The target was a bacterial addiction module antidote protein of the HigA family.

Target sequence: MKESQSITSGEILLEKFMKPHGLSQYALAKELAVSPMRISEIVRGKRAITADTALRLGIYFGTGPDYWLRIQSECDLRKARLQAGKKIAHKVKPRVVAA

Starting minibinder: DEEFFELFVKALGPATAKELYDLVEEFLAAKSKANAGDASSRRIDRLFDKLVDLMWPYIDKNGLDDEYRQYDDDDDDDEFWEIMLAAFRRAQ

Modelled complex:
């Protein structure tokens, strides 16, 4: 199984959007009107794509904000499962609904 | 605010602080030439990548992420770099 294939939202931004268009971190930050360090942190996997960043990326790349938030949510969920998924599943039980 | 930059400069040590200081000056000079119509956009991007590579390990290692992020919504990054240069000069 492909358990080791982990990709962050920042890796998708870098590899699928920035590199194909020849955009540096600095150039993208200028276009988005944000600090270059925000872009650097996102690309390096140190910072989540927030709603504000998703709105800006969605406008600039024409994807809409939901694209970026979905990718980020998928990455967050994967990380949470790896870190604590078994512990959470042990402690939290499904609500039982009487039929 | 000024405390963040002073802590950052002290955490780097003298050799790394000088390297970063020289690189910031070179970066700002390259931006000034680009604003004057010089074709130096690729040099600006290269210098910025070097700045991030030099700075990030110290920010990460010293837990300064939150302090650094307060410049997050500032779309004028020249102020950030100028404050950093001032902190380097005061540390000398």
């Amino acid at each position: 199984m492909k358990e080791s294939q982990s990709i962050t939202s920042g890796e998708i931004l870098l590899e699928k959007f920035m590199k194909p268009h020849g955009l540096s971190q600095y150039a993208l930050a200028k276009e988005l009107a944000v600090s270059p360090m925000r872009i650097s942190e996102i690309v390096r996997g140190k910072r989540a794509i927030t709603a504000d960043t998703a709105l800006r990326l969605g406008i600039y790349f024409g994807t809409g904000p939901d694209y970026w938030l979905r990718i980020q949510s998928e990455c967050d969920l994967r990380k949470a499962r790896l870190q604590a998924g078994k512990k959470i599943a042990h402690k939290v039980k499904p609500r039982v609904v009487a039929a | 605010d000024e405390e963040f930059f002073e802590l950052f400069v002290k955490a780097l040590g003298p050799a790394t602080a000088k390297e970063l200081y020289d690189l910031v000056e070179e970066f700002l000079a390259a931006k000034s030439k680009a604003n004057a119509g010089d074709a130096s956009s690729r040099r600006i991007d290269r210098l910025f990548d070097k700045l991030v590579d030099l700075m990030w390990p110290y920010i990460d290692k010293n837990g300064l992420d939150d302090e650094y992020r307060q410049y997050d919504d500032d779309d004028d990054d020249d102020e950030f770099w100028e404050i950093m240069l001032a902190a380097f000069r005061r540390a000398q």

All structures and binding effects here were computed, and would need experiments to confirm them.

## Trial 1

The starting binder received p.Lys31Phe + p.Asp65Asn + p.Asp74Asn, and predicted affinity decreased. The mutations removed charges from helix 2, helix 4 and a loop. Neither design could be placed reliably on the target, so contacts offered no explanation. The starting design remained the incumbent, the best so far and the base for the next trial.

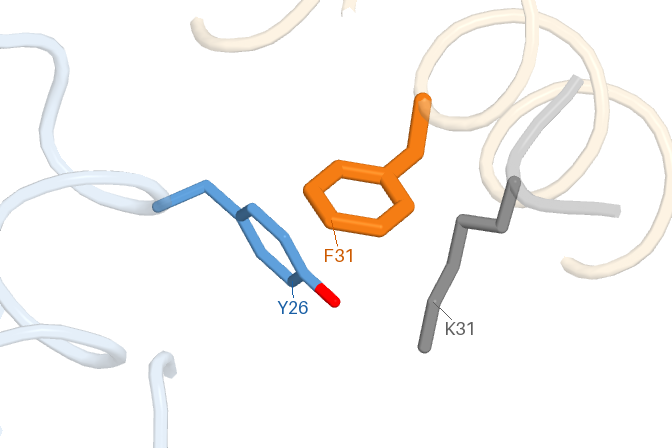
The p.Lys31Phe site with target Tyr26, showing the old side chain in gray, the new one in orange and the target in blue. In every panel, a dashed line is a polar contact in that particular model; a bond that most other predictions lack is treated as absent in the text.

## Trial 2

Next came p.Asp45Gly + p.Tyr68Val, which was predicted to strengthen binding. A credible complex emerged, with binder Gly45 in helix 3 grazing target Ser24 and Tyr26, and binder Val68 in helix 4 just reaching target Met37 and Glu41. Such faint contacts suggested that the smaller residues had relieved crowding or an unfavorable charge, though neither mutation was tested alone. Both passed into the new incumbent.

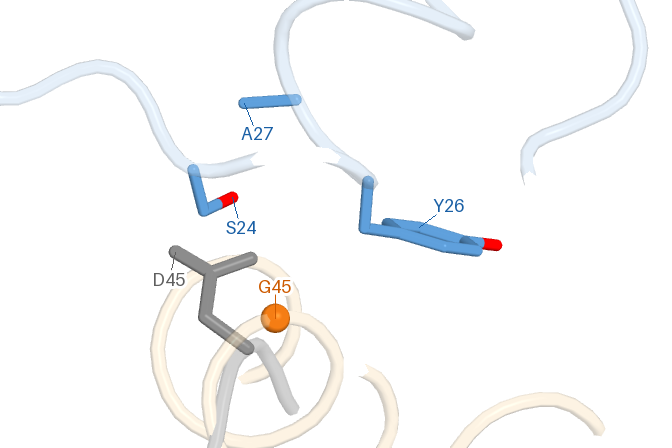
The p.Asp45Gly site beside target Ser24, Tyr26 and Ala27.

## Trial 3

With p.Asp77Tyr + p.Phe80Tyr, both in helix 5, predicted affinity decreased. Binder Asp77 had rested against target Ser35 and Met37 and hydrogen-bonded to the Met37 backbone, whereas its replacement leaned on target Pro36. Binder position 80 made no lasting contact in either form. A small carboxylate suits an exposed backbone amide, so losing that pairing was a plausible cost.

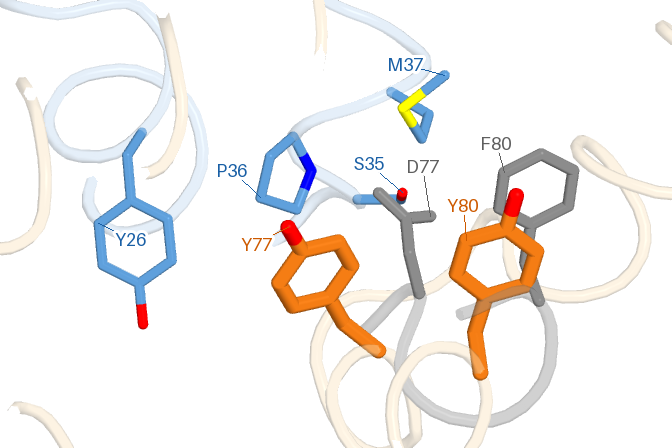
Mutations p.Asp77Tyr + p.Phe80Tyr with target Ser35, Pro36 and Met37.

## Trial 4

The combination p.Gly45Lys + p.Asp74Gln + p.Phe80Tyr was predicted to weaken binding greatly, and left no dependable model of the complex. In the incumbent, the binder's loop residue Asp74 formed a salt bridge with target Arg38, despite lying near target Asp52. Glutamine could not supply that charge, and a long lysine at binder position 45 may also have crowded target Ser24 and Tyr26.

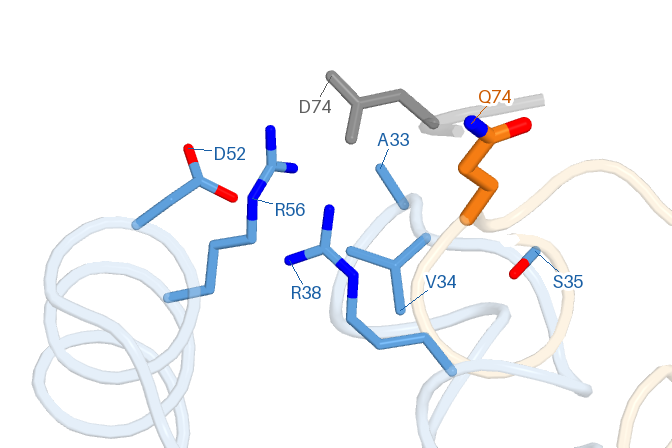
The p.Asp74Gln site, overlaid on the incumbent's pose, with target Ser35, Arg38 and Asp52.

## Trial 5

Predicted affinity decreased after p.Lys31Arg + p.Ile44Val + p.Phe48Tyr. Binder Phe48 in helix 3 had nestled among target Gln25, Tyr26, Pro36, Met37 and Ser40. Tyrosine hydrogen-bonded to the Met37 backbone but kept its packing only with Tyr26 and Pro36. Binder Val44 still met target Tyr26, while binder Arg31 hardly reached it. Polar links from binder Trp56, Asp74 and Asp77 disappeared, perhaps because accommodating the hydroxyl disturbed the wider fit.

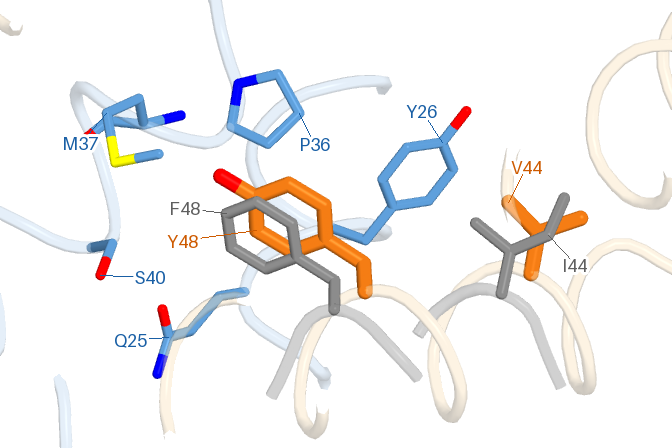
Mutations p.Ile44Val + p.Phe48Tyr among target Gln25, Tyr26, Pro36, Met37 and Ser40.

## Trial 6

For p.Phe48Arg + p.Asp49Tyr + p.Asp72Phe, the decrease in predicted affinity was large. The variant had no trustworthy placement, leaving only the old contacts as clues. Arginine put a charge where binder Phe48 had filled a largely nonpolar patch, and binder Asp72 was no longer there to pair with target Arg47. Binder Asp49 had only brushed target Ser24 and Gln25.

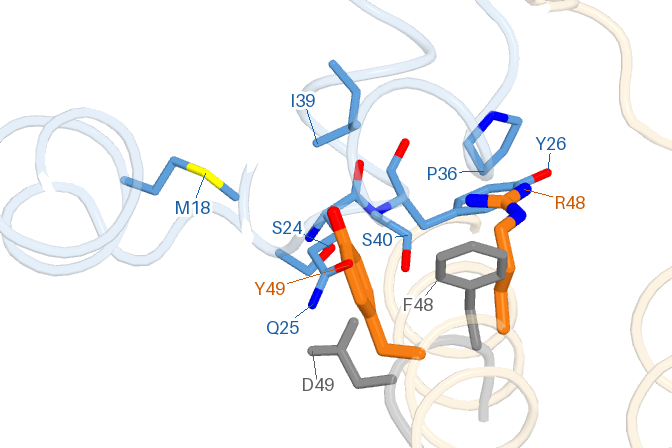
Mutations p.Phe48Arg + p.Asp49Tyr, overlaid on the incumbent's pose, with target Ser24, Gln25, Tyr26 and Pro36.

## Trial 7

The pair p.Phe27Leu + p.Asp53Phe was predicted to weaken binding. Binder Phe27 in helix 2 had lain against target Tyr26, and binder Asp53 in helix 3 had formed a salt bridge with target Arg44. Neither replacement kept a stable contact. Leucine probably lacked the ring's reach, and phenylalanine offered the arginine no opposite charge.

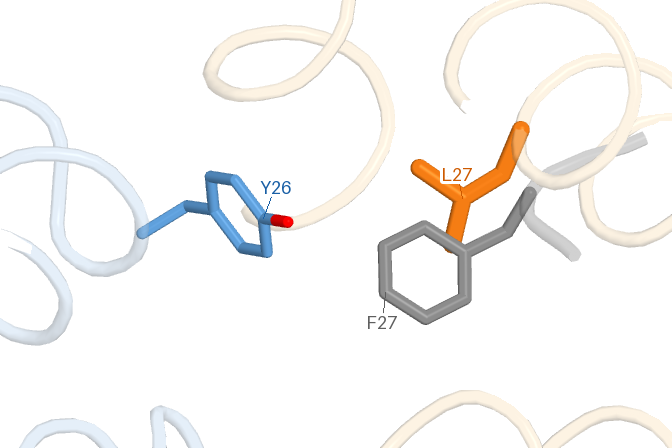
The p.Phe27Leu site with target Tyr26.

## Trial 8

When p.Lys31Ile + p.Arg69Phe was introduced, predicted affinity decreased. Binder Ile31 preserved the contact with target Tyr26. In helix 4, binder position 69 traded a hydrogen bond to the backbone of target Lys46 for packing against target Met37 and Glu41. The binder also lost its hydrogen bond to target Ser40 and its salt bridge to target Arg38, which the new packing apparently did not repay.

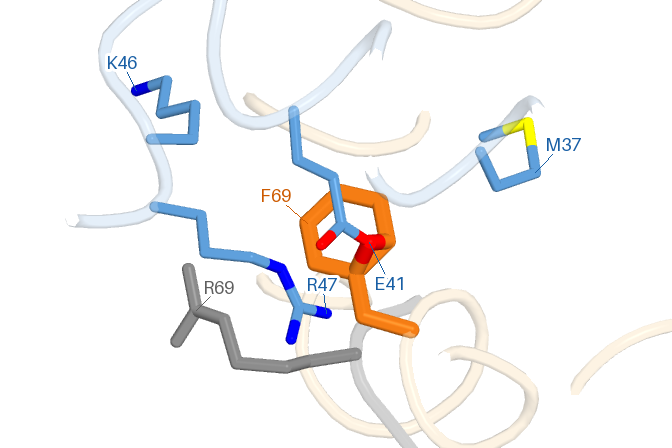
The p.Arg69Phe site with target Met37, Glu41, Lys46 and Arg47.

## Trial 9

Together, p.Phe27Ile + p.Asp74Glu + p.Asp77Gln were predicted to weaken binding, and the binder's position became uncertain. The original residues had engaged target Tyr26, Arg38 and the Met37 backbone, respectively. Each replacement stayed broadly nonpolar or polar as before, hinting that shape, reach or the charge at binder position 77 mattered too.

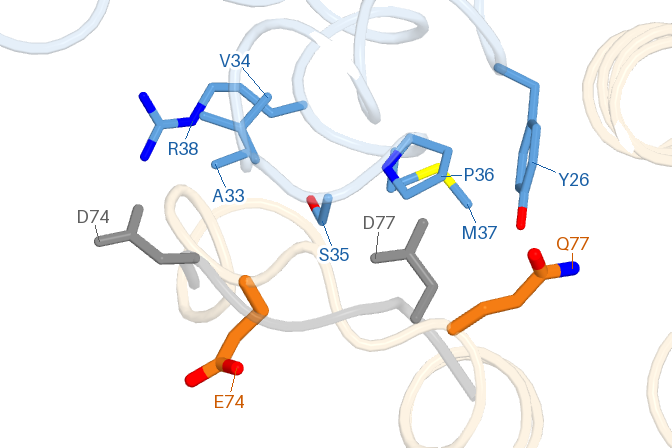
Mutations p.Asp74Glu + p.Asp77Gln, overlaid on the incumbent's pose, with target Ser35, Met37 and Arg38.

## Trial 10

After p.Phe48Leu + p.Met55Phe + p.Asp77Lys, predicted affinity decreased sharply, with no reliable complex to inspect. Each original residue had touched target Met37. Shrinking one nonpolar side chain, enlarging another and reversing a charge probably spoiled the fit around that methionine, though their effects could not be separated.

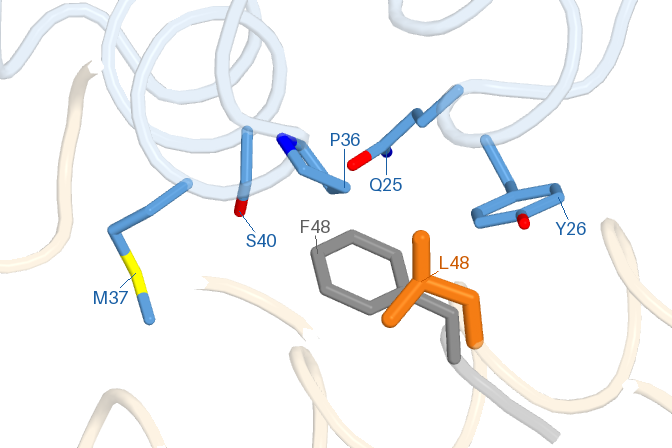
The p.Phe48Leu site with target Tyr26, Pro36 and Met37.

## Trial 11

The tyrosine mutations p.Asp65Tyr + p.Phe80Tyr were predicted to weaken binding. Binder Tyr65 lay against target Lys46, which the aspartate had only skimmed, while binder Tyr80 found no steady partner. Elsewhere, binder Phe48 and Trp56 lost interactions with target Ser40, and binder Met55 left target Met37. These losses seemed to outweigh the local gain.

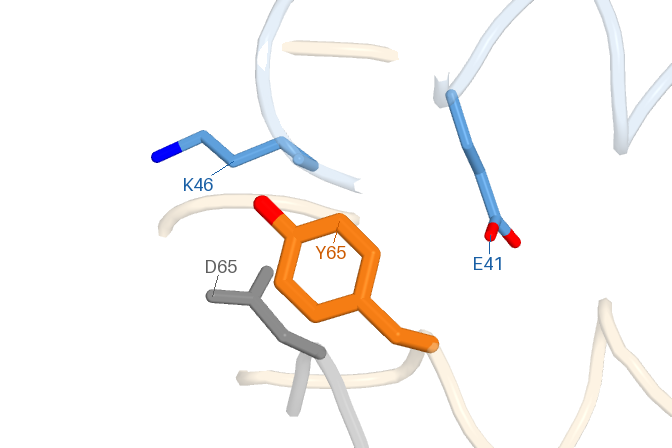
The p.Asp65Tyr site with target Glu41 and Lys46.

## Trial 12

With p.Glu3Thr + p.Ile44Val + p.Gly45Asn, predicted affinity increased. Binder Asn45 packed against target Ser24 and hydrogen-bonded to it, where glycine had scarcely made contact. Binder Val44 still met target Tyr26, and binder position 3 stayed outside the interface, while some contacts with target Met37 were lost.

A neutral amide may have suited position 45 better than the charged aspartate or lysine seen earlier, although the trial did not isolate it. All three mutations entered the incumbent, including a valine that had been part of a losing combination in trial 5.

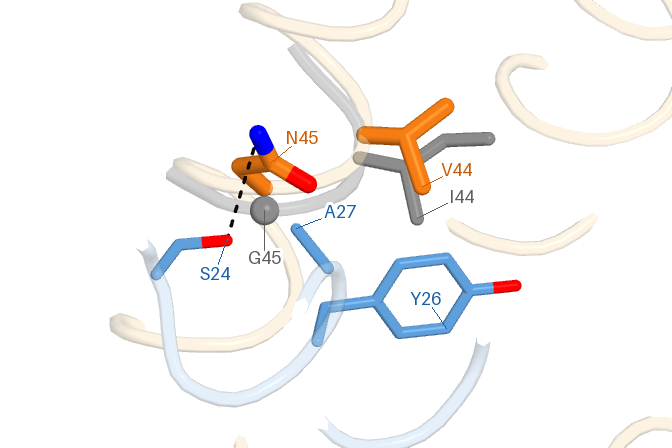
Mutations p.Ile44Val + p.Gly45Asn beside target Ser24, Tyr26 and Ala27.

## Trial 13

The set p.Pro57Lys + p.Asp72Asn + p.Arg90Ala was predicted to strengthen binding. The binder's loop residue Asp72 had paired with target Arg47 but also sat near the negative charge of target Glu41. Asparagine hydrogen-bonded to Glu41 and Arg47, plausibly easing the repulsion.

Binder Asp49 also settled against target Ser24 and Gln25, bonding to the latter's backbone, while the hydrogen bond from binder Asn45 was among the contacts lost. Binder positions 57 and 90 had no steady target partners, though replacing a helical proline could have stabilized helix 3. This variant became the incumbent.

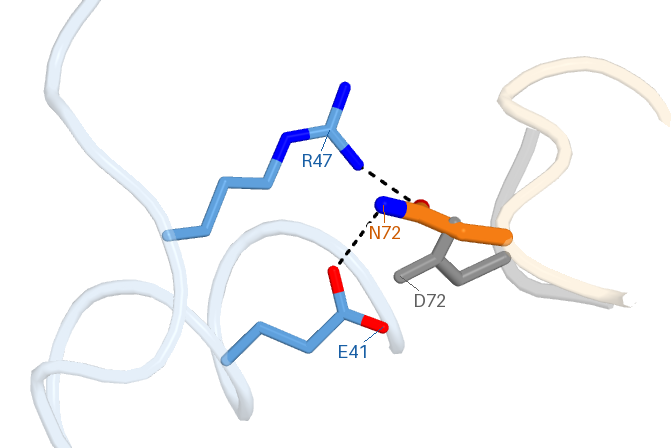
The p.Asp72Asn site with target Glu41 and Arg47, the old binder overlaid on the new pose.

## Trial 14

Introducing p.Phe48Tyr + p.Asp65Glu + p.Phe80Leu decreased predicted affinity markedly. By now binder Asp65 formed a salt bridge with target Lys46, and binder Phe80 rested on target Met37; their replacements made only glancing contact. Binder Tyr48 again bonded to the Met37 backbone, but binder Asp49 lost its hold on target Ser24 and Gln25. As in trial 5, the tyrosine's new bond came alongside losses elsewhere.

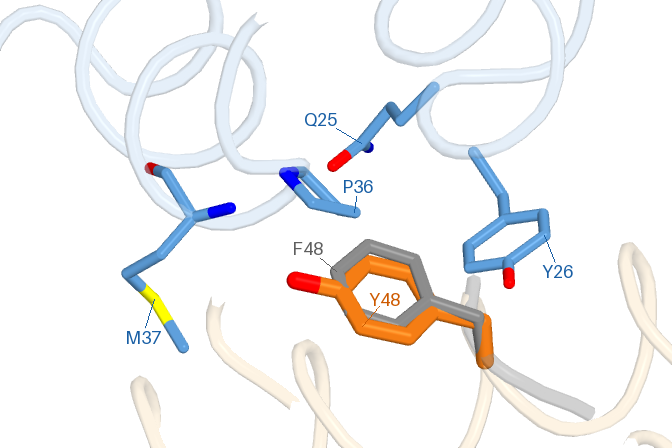
The p.Phe48Tyr site with target Gln25, Tyr26, Pro36 and Met37.

## Trial 15

The mutations p.Val44Ala + p.Asp74Glu + p.Asp77Asn were predicted to weaken binding substantially. Binder Ala44 hardly reached target Tyr26. Binder Glu74 lost the aspartate's salt bridges to target Arg38 and Arg47, and binder Asn77 lost the hydrogen bonds to target Ser35 and the Met37 backbone. Even conservative substitutions appeared to be poorly tolerated in this combination.

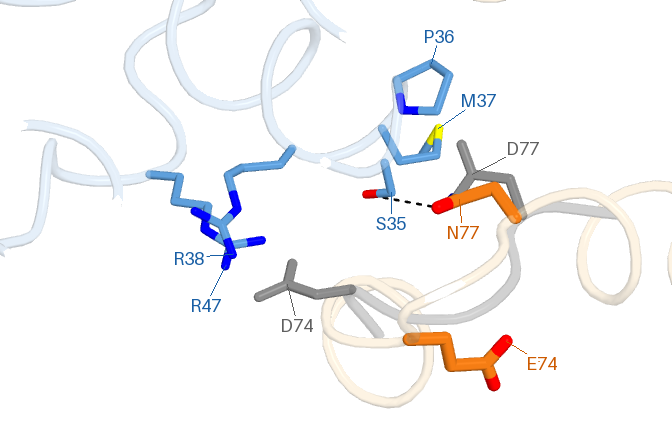
Mutations p.Asp74Glu + p.Asp77Asn with target Ser35, Met37, Arg38 and Arg47.

## Trial 16

With p.Phe48Asn + p.Asp65Ser + p.Asp73Glu came a steep decrease in predicted affinity, and the binder shifted on the target. Binder Asn48 kept contact with target Tyr26 but not Gln25 or Pro36, and binder Ser65 let go of target Lys46. A new salt bridge from binder Glu73 to target Arg47 apparently could not offset the missing ring and the lost lysine pairing.

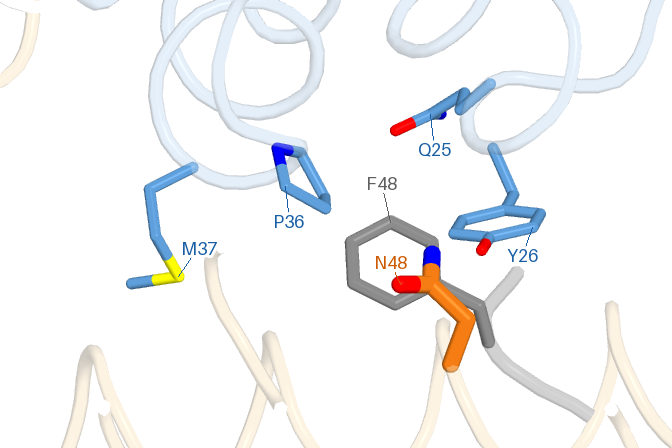
The p.Phe48Asn site with target Gln25, Tyr26, Pro36 and Met37.

## Trial 17

Then p.Val44His + p.Val52Leu + p.Asp74Glu was predicted to weaken binding considerably. Binder His44 only grazed target Tyr26, and binder position 52 switched from target Ser40 to Gln25. Binder Glu74 gave up the arginine salt bridges and lay near the like charge of target Asp52. Every variant carrying Glu74 had lost ground, suggesting that the longer acid misplaced its charge, though it was never tested alone.

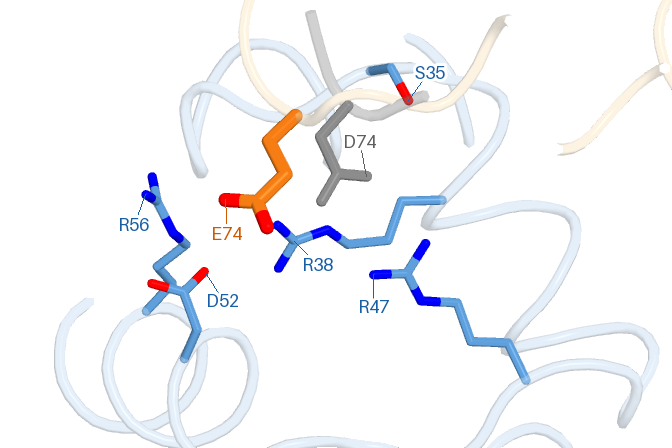
The p.Asp74Glu site with target Arg38, Arg47 and Asp52.

## Trial 18

Lengthening acids in helix 3 through p.Asp49Glu + p.Asp53Glu decreased predicted affinity. Binder Asp49 had hydrogen-bonded to the backbone of target Gln25 and Tyr26; glutamate held Gln25 but released Tyr26 and Ser24. Binder Glu53 lost the salt bridge to target Arg44. Since charge was unchanged, geometry was the likely cause.

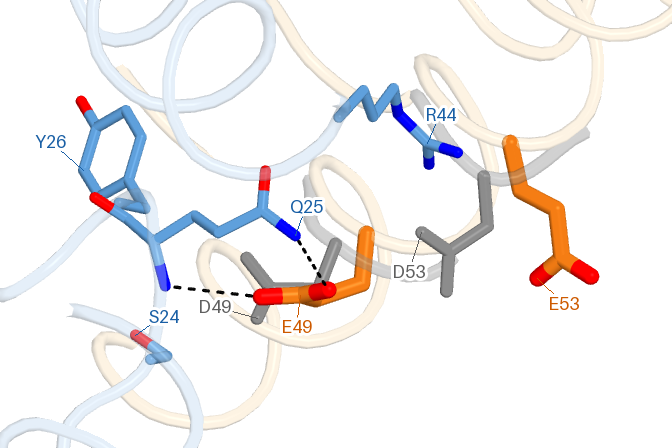
Mutations p.Asp49Glu + p.Asp53Glu with target Ser24, Gln25, Tyr26 and Arg44.

## Trial 19

The pair p.Asp49Leu + p.Phe80Ile was predicted to weaken binding severely, and no convincing arrangement of the complex remained. A leucine side chain could not accept the hydrogen bonds that binder Asp49 had made with the target backbone, and isoleucine may have covered target Met37 less well than binder Phe80.

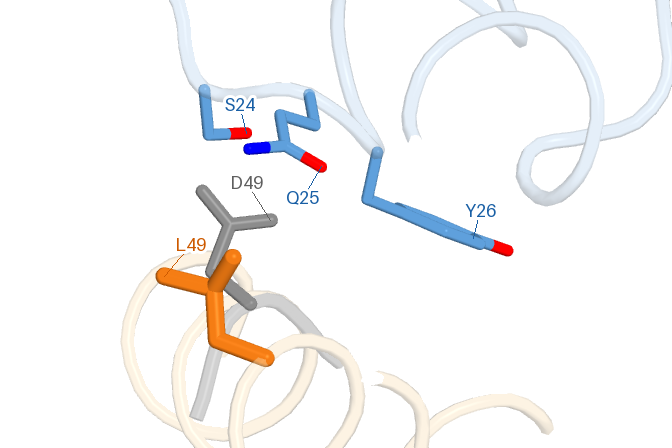
The p.Asp49Leu site with target Ser24, Gln25 and Tyr26.

## What the predictions favored

The overall best was the incumbent from trial 13, carrying p.Glu3Thr + p.Ile44Val + p.Asp45Asn + p.Pro57Lys + p.Tyr68Val + p.Asp72Asn + p.Arg90Ala. Its predicted affinity had increased greatly over the start, and its interface was modelled with confidence.

Final sequence: DETFFELFVKALGPATAKELYDLVEEFLAAKSKANAGDASSRRVNRLFDKLVDLMWKYIDKNGLDDEVRQYNDDDDDDEFWEIMLAAFRAAQ

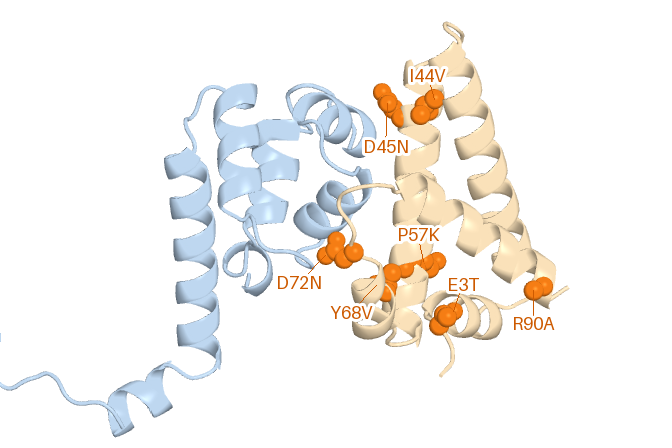
The final complex, with the target in pale blue, the binder in pale orange and side chains that differ from the start as orange spheres.

The predictions favored nonpolar cover for target Tyr26, Pro36 and Met37. Binder Phe48 spanned Tyr26 and Pro36, helped at Tyr26 by binder Phe27 and Val44, while binder Met55, Phe80 and Trp81 surrounded Met37. Binder Trp56 lay across target Glu41, Arg44 and Lys46 and hydrogen-bonded to Ser40.

Around this core, short acids fared best: binder Asp49 and Asp77 against the target backbone, binder Asp53 facing target Arg44, binder Asp60 and Asp65 facing target Lys46, and binder Asp74 between target Arg38 and Arg47. The best design also kept binder Arg69 bonded to the Lys46 backbone, had modest neutral side chains at binder positions 45 and 68, and used asparagine at 72, where the target presented mixed charges.

Because mutations always came in groups, the lessons for single positions remained inferences. Still, the predictions argued against replacing binder Phe48 or Phe80, placing a charge at position 45, exchanging the polar anchors for bulky nonpolar residues, or lengthening the anchoring aspartates to glutamate.